# Nanobody substitutions at the surface of LolD

The target is the bacterial lipoprotein-releasing system ATP-binding protein LolD.

Target sequence: MRGIDLEVKGGEAVAIVGVSGAGKSTLLHLLAGLDRPTAGKIELQGQSYQALSDEQLARVRARSIGIVYQAHHLLPEFTALENVMMPALIARHDQKDADKTARELLSDVGLAHRLTHRPGELSGGEQQRVAIARALALSPELLLADEPTGNLDMKTSEGVHELLSELQARRGLTLVIVTHNEHLAAAMEHTVRLVDGHLE

Starting nanobody, numbered sequentially along the chain: EVQVVESGGGLVQPGGSLRLSCAASGFSLSEGAWAMGWYRQAPGNQHERVAIIFNDGSPIYPDSVKGRFTISRDNAKNTGYLQMNSLKSEDTAVYYCAAHDLSEPPRTYWGQGTQVTVSS

This is the structural model for those sequences.
Amino acid sequence: MRGIDLEVKGGEAVAIVGVSGAGKSTLLHLLAGLDRPTAGKIELQGQSYQALSDEQLARVRARSIGIVYQAHHLLPEFTALENVMMPALIARHDQKDADKTARELLSDVGLAHRLTHRPGELSGGEQQRVAIARALALSPELLLADEPTGNLDMKTSEGVHELLSELQARRGLTLVIVTHNEHLAAAMEHTVRLVDGHLE
Amino acid sequence: EVQVVESGGGLVQPGGSLRLSCAASGFSLSEGAWAMGWYRQAPGNQHERVAIIFNDGSPIYPDSVKGRFTISRDNAKNTGYLQMNSLKSEDTAVYYCAAHDLSEPPRTYWGQGTQVTVSS
């Protein structure tokens, strides 16, 4: 995906819809700071990704961006609380602080009663809520979601989408959702369409 | 291919010691967003984590083994270790090494396990 111009302002919620999985994958890599654009401009929250050094871009990935995938990718040997704590522990945060933050995040996603459950004991919607909490563990300013409800039935999908909207608004998050769901996309502040690797 | 292979299990008397080894390949224990954990499973129980070591060498232990078990690593050999001292009959289990890839998306790679039996 070359020559893409995209600007997302801080605190903005944007849905990206399109017809190509290959184009979505490339765009998600660019937005996540995994690749630097070779042409065009990507600016998120006032930062131009092409202007950052490799080290600065790696630091953006580690601190500023949370990612939610269609598959939750929870570690089945860890409880919900432990799954949410892990990013902070890898970042060498104090264990007590990581525990406190993870408990608050799990409460924010409606799972204060599920802290000790392992993923196999959670519904699909509950698993995705844990993954959302984990993505917020380092207090990112940007949350990227790749088909975050794509594996869920419609009612559960609506619940998770409502949660993302509430978190975005309450926390002032910049939210970018890549989805095929036109209903969910229509509820967001802005919708852009990816056509042949170009945004409309 | 990421792999971890355990060794060092065996039969030991109560109060004895064993050192387990975990040979890693396909990744570096000291780089990236990796952690190595040791888990154990006795018959009829779920896996219990008994140690985890992060890429900076920082370890975490549950209260059940704190002070008795020590996790460590040798970066030159890309090998982790679990030193188990003052062993008790309740430490009898199959012990598993796990490599936790904590990058996005996270993933765990398991060894096949090594038996530790604490019995007179």

All structures and binding effects here are model predictions, and experiments might show something different.

## CDR2 and CDR3 at the interface

Problem: In the starting binder, S58 has no stable contact and I60 rests against target Q95. Is predicted binding improved by the CDR2 substitutions S58D and I60L?

Solution: It appears so, and this mutant becomes the template, the design on which further substitutions are made. D58 also lacks a stable partner, and L60 only grazes target Q95. Binder H47 even loses its backbone hydrogen bond to target R118, so the contacts do not explain the gain.

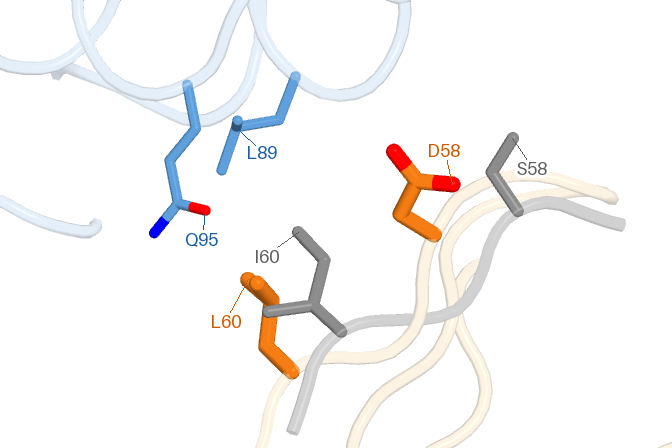
I60L and S58D with target L89 and Q95, showing old side chains in gray, new ones in orange and target residues in blue. Throughout, dashed lines are the polar contacts of just the one model drawn; the text counts only contacts that most of the models share.

Problem: In CDR3, binder L102 lies against target M86 and I90, while binder T108 touches and hydrogen-bonds to target E77. Give a verdict on L102V with T108K: tighter, looser or the same predicted binding?

Solution: Much looser, and the template stays. The mutant cannot be placed reliably on the target. Valine may fall short of the hydrophobic patch, and lysine may be too long for threonine's site despite its favorable charge.

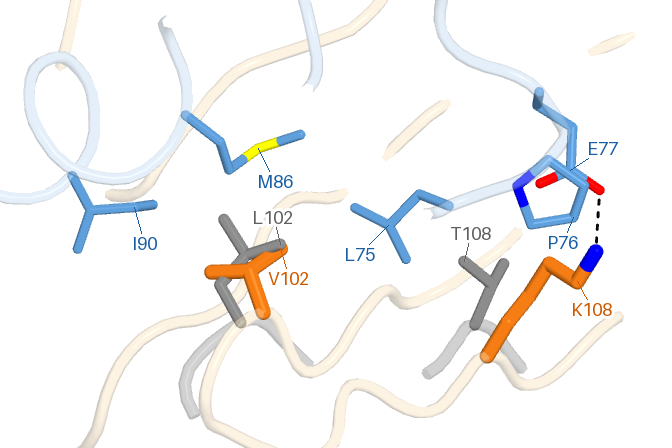
L102V and T108K with target L75, E77, M86 and I90.

Problem: Binder G57 has no lasting contact, while binder H100 sits against target E77 and F78 and hydrogen-bonds to the glutamate. What is the predicted effect of G57Q with H100I on binding?

Solution: Negative, and strongly so. Q57 gains hydrogen bonds to target Q95 and the backbone of target H93, but I100 keeps only the F78 contact, and binder E104 leaves target Y69. Isoleucine's side chain cannot hydrogen-bond, and losing the link to E77 probably outweighs the gains.

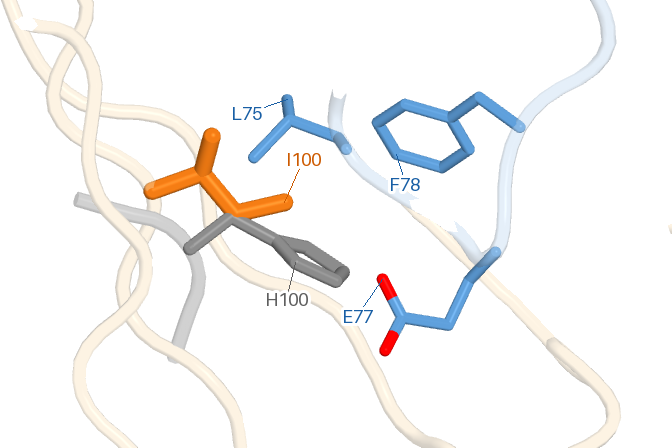
H100I beside target L75, E77 and F78.

Problem: Binder F54 covers M86, L89 and I90 on a target helix. Binder R107 brushes target L75, and binder T108 bonds to target E77. Does the F54L, R107W, T108R mutant show enhanced predicted affinity over the template?

Solution: No, it is greatly diminished, and no trustworthy complex emerges. Removing the ring at 54 or crowding position 108 could be responsible, but the three effects cannot be separated.

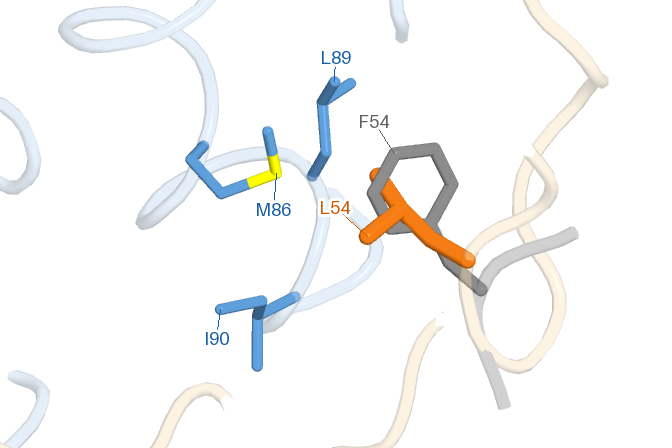
F54L beside target M86, L89 and I90.

Problem: Binder L60 hardly reaches target Q95, and binder T108 holds target E77. Is predicted binding worse or better with L60F and T108A?

Solution: Worse. F60 settles against target L89 and Q95, but A108 only skims target E77, and binder F54 loses target I90. Alanine lacks threonine's hydroxyl, so the missing hydrogen bond is a plausible cost.

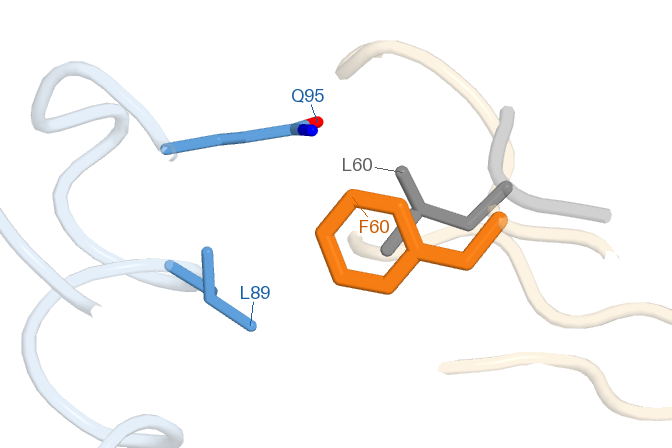
L60F beside target L89 and Q95.

Problem: Binder F54 spans target M86, L89 and I90, whereas binder R107 has only a glancing contact with target L75. Is predicted binding improved by F54S with R107E?

Solution: It appears not; modelled binding worsens sharply, with no dependable placement of the binder. Small, polar serine probably leaves the hydrophobic helix face uncovered, although the charge reversal at 107 may contribute.

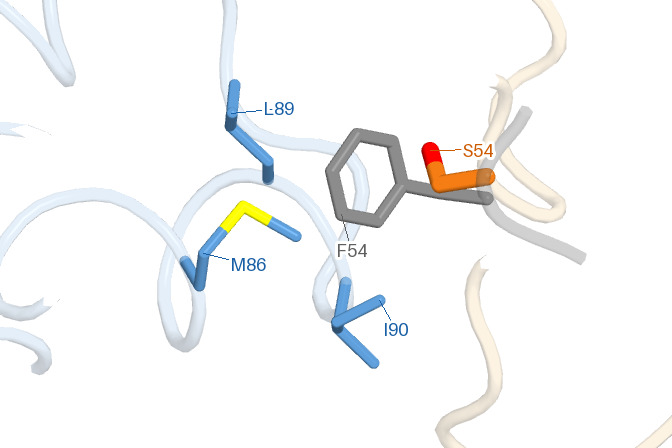
F54S with target M86, L89 and I90.

## The target's loops and the neighboring helix

Problem: Binder L60 grazes target Q95, and binder P105 rests on H73 in a target loop. Give a verdict on L60N with P105I: is binding predicted to be tighter, looser or the same?

Solution: Tighter, and this mutant becomes the template. N60 hydrogen-bonds to target Q95, and I105 reaches target Y69 as well as H73. Binder A33 picks up target I90, while binder F54 lets go of M86 and I90. An amide plausibly suits the glutamine, and a branched hydrocarbon the two rings, so either substitution could supply the gain.

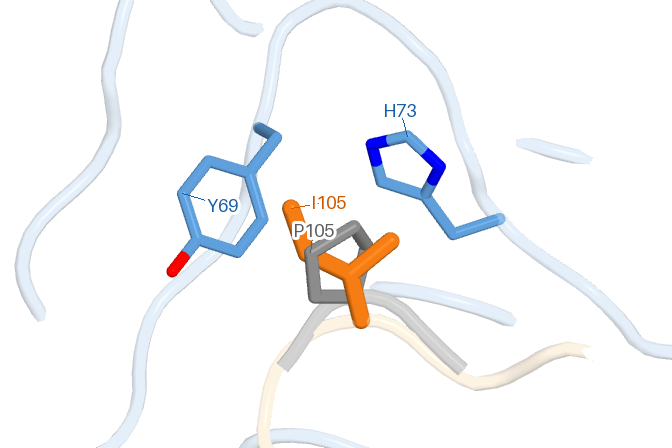
P105I beside target Y69 and H73.

Problem: Binder L102 now leans on target I90, and binder T108 still bonds to target E77. What is the predicted effect of L102F with T108F?

Solution: Negative, by a wide margin. The binder docks differently: F102 retains target I90, but F108 lies on target M86 and I90 in place of E77. The original arrangement probably cannot accommodate both rings, and phenylalanine offers the glutamate no hydroxyl.

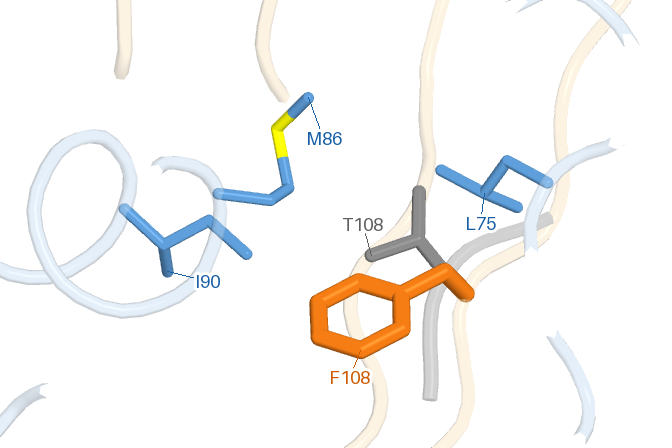
T108F with target L75, M86 and I90, the template superimposed on the mutant's pose.

Problem: Binder F54 contacts target L89, and binder D56 forms a salt bridge with target R92. Does the F54W, D56G mutant show enhanced predicted affinity over the template?

Solution: No, it is comparable, and the template is kept. W54 still contacts target L89, while G56 scarcely meets target R92. Another aromatic seems acceptable at 54, and the salt bridge appears dispensable, unless the two effects offset each other.

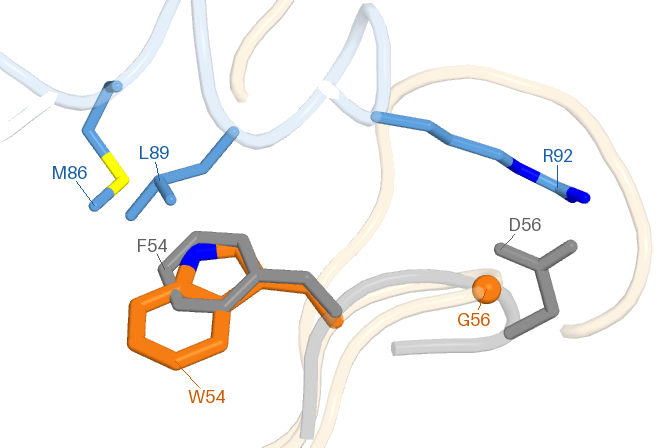
F54W and D56G with target M86, L89 and R92.

Problem: Binder F54 lies on target L89, and binder T108 pairs with target E77. Is binding expected to be worse or better with F54N and T108N?

Solution: Worse. The binder shifts, with N54 touching target I90 and hydrogen-bonding to its backbone. N108 keeps a hydrogen bond to target E77 and adds contacts with target L75 and F78, but binder Y39 loses E77. Hydrogen bonds alone may be insufficient when the side chains have different shapes.

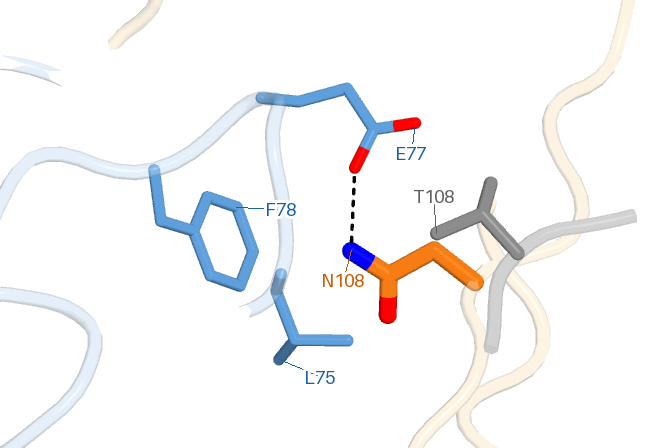
T108N beside target L75, E77 and F78.

Problem: Binder D56 pairs its charge with target R92, and binder T108 hydrogen-bonds to target E77. Is predicted binding improved by D56V with T108I?

Solution: It appears not; computed binding is far worse, and the binder's position is uncertain. Both substitutions offer hydrocarbon to a charged partner. Since the mutant containing D56G tolerates losing the salt bridge, suspicion falls more on T108I, though valine may carry its own cost.

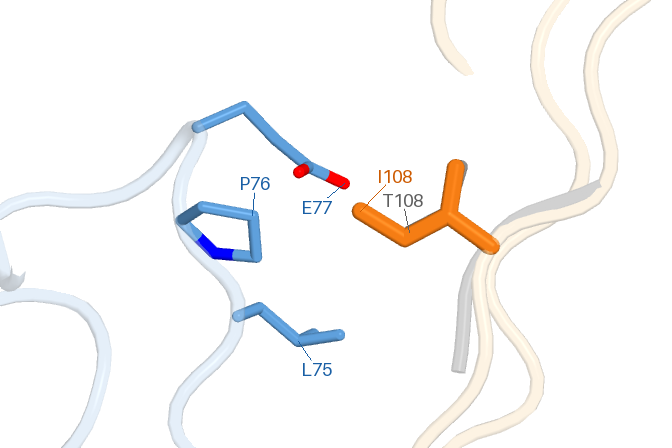
T108I with target L75, P76 and E77, the mutant superimposed on the template's pose.

Problem: Binder D56 bridges to target R92, and binder I105 spans target Y69 and H73. Give a verdict on D56R with I105Q: tighter, looser or the same predicted binding?

Solution: Looser. R56 lies against target R92, bringing two positive charges together, and Q105 keeps target H73 but loses Y69. Repulsion and reduced hydrophobic contact are both plausible causes.

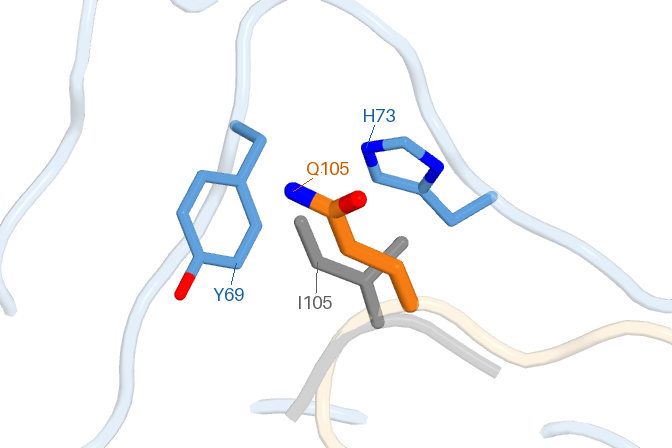
I105Q beside target Y69 and H73.

Problem: Binder N55 lightly touches target I90 and R92. Binder H100 contacts target F78 and hydrogen-bonds to target E77. What effect are N55Y and H100F predicted to have on binding?

Solution: Negative. Y55 rests against target R92. F100 touches both E77 and F78 but makes no hydrogen bond, and binder Y39 loses its E77 contact. Together with the mutant containing H100I, this suggests that position 100 needs histidine's polarity as well as its bulk.

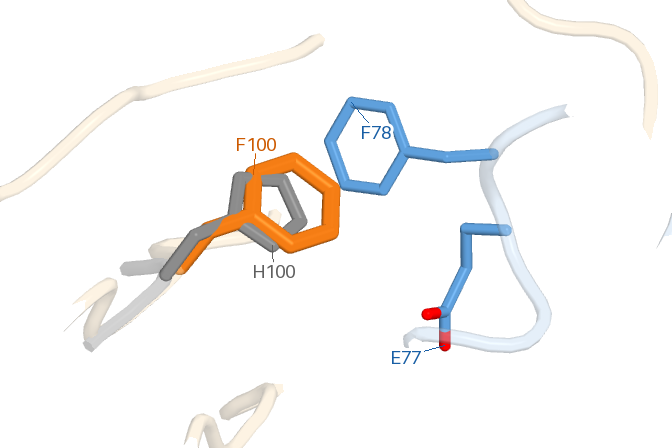
H100F beside target E77 and F78.

## The flanks at target R92 and Y69

Problem: Binder F54 touches target L89, while binder G57 and D58 have no stable partners. Does the F54Y, G57T, D58S mutant show enhanced predicted affinity over the template?

Solution: Yes, it is enhanced, and this mutant becomes the template. Y54 covers target M86, L89 and I90, while T57 and the restored S58 just brush target R92 and Q95, respectively. Binder N55 gains hydrogen bonds to target R92 and the backbone of target L89. CDR2 seems to sit better against the helix, though no single substitution can take the credit.

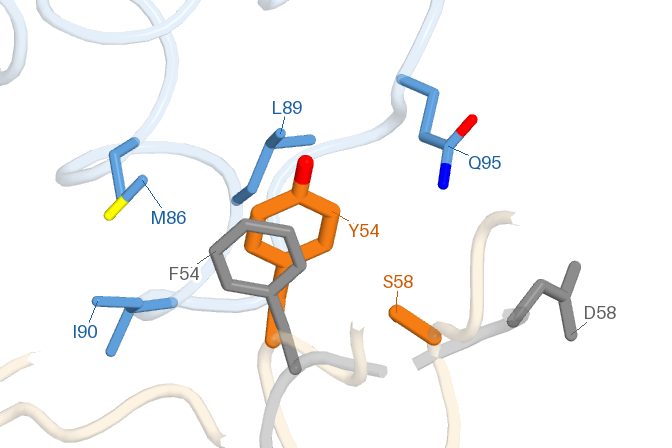
F54Y and D58S with target M86, L89, I90 and Q95.

Problem: Binder W34, in CDR1, grazes target I90. Binder N55 hydrogen-bonds to target R92 and the L89 backbone. Is predicted binding worse or better with W34Q and N55Y?

Solution: Neither; it is about unchanged, and the template stays. Q34 is just as marginal against target I90. Y55 loses the backbone bond but still touches and hydrogen-bonds to target R92, which may be enough.

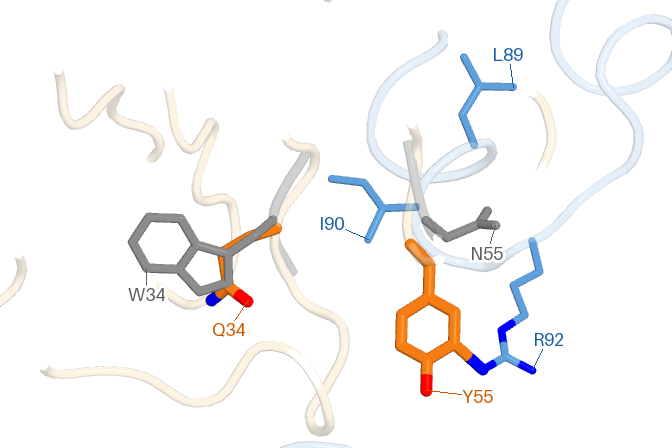
N55Y and W34Q with target L89, I90 and R92.

Problem: Binder I52 sits against target F78, and binder E104 hardly reaches target Y69. Is predicted binding improved by I52Y with E104Y?

Solution: It appears not; modelled binding worsens greatly. Y52 contacts target F78 and M86. Y104 reaches target H29, L34, I67 and Y69, with a backbone hydrogen bond to the last. However, binder H100 loses its hold on target E77 and touches target L75. The larger rings may gain their contacts at the expense of that central interaction.

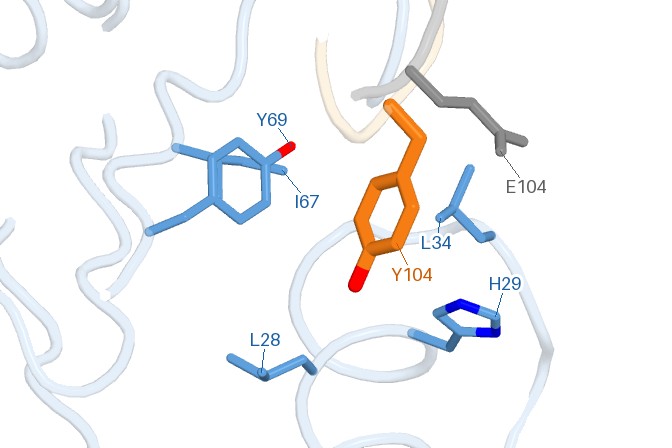
E104Y among target H29, L34, I67 and Y69.

## What LolD wants from a binder

The best design is the template formed by F54Y, G57T and D58S. It differs from the start by F54Y, G57T, I60N and P105I, and is predicted to bind far better, with a confidently modelled interface.

Final sequence: EVQVVESGGGLVQPGGSLRLSCAASGFSLSEGAWAMGWYRQAPGNQHERVAIIYNDTSPNYPDSVKGRFTISRDNAKNTGYLQMNSLKSEDTAVYYCAAHDLSEIPRTYWGQGTQVTVSS

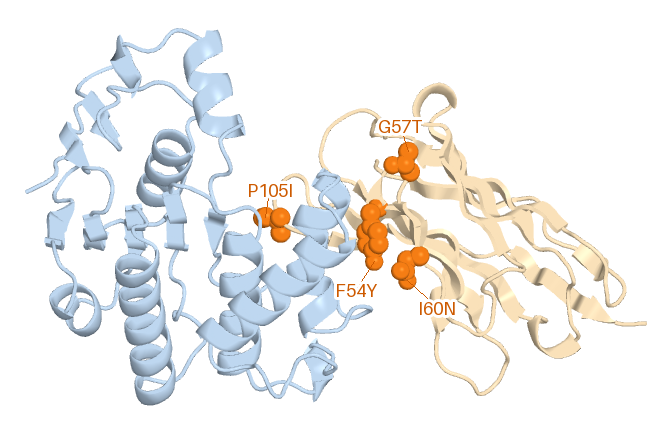
The whole final complex, with the target in pale blue, the binder in pale orange and side chains that differ from the start as orange spheres.

The predictions favor a close polar fit around target E77 and F78. Binder H100 and T108 hydrogen-bond to the glutamate, with framework Y39 and W110 alongside. Binder I52 and R49 contact F78, and R49 forms a salt bridge with target E82. Every mutant replacing H100 or T108 fares worse, although each also carries another substitution.

On the target's hydrophobic M86, L89 and I90, the predictions favor an aromatic at binder position 54, tyrosine in the best design, supported by leucine at 102. Toward the edges, they favor binder isoleucine 105 against target Y69 and H73, and polar partners at 55 and 56 for target R92, where some variation is tolerated.

They disfavor small or nonaromatic residues at binder position 54, a positive charge facing target R92, and added bulk that disturbs the hydrogen bonds to target E77.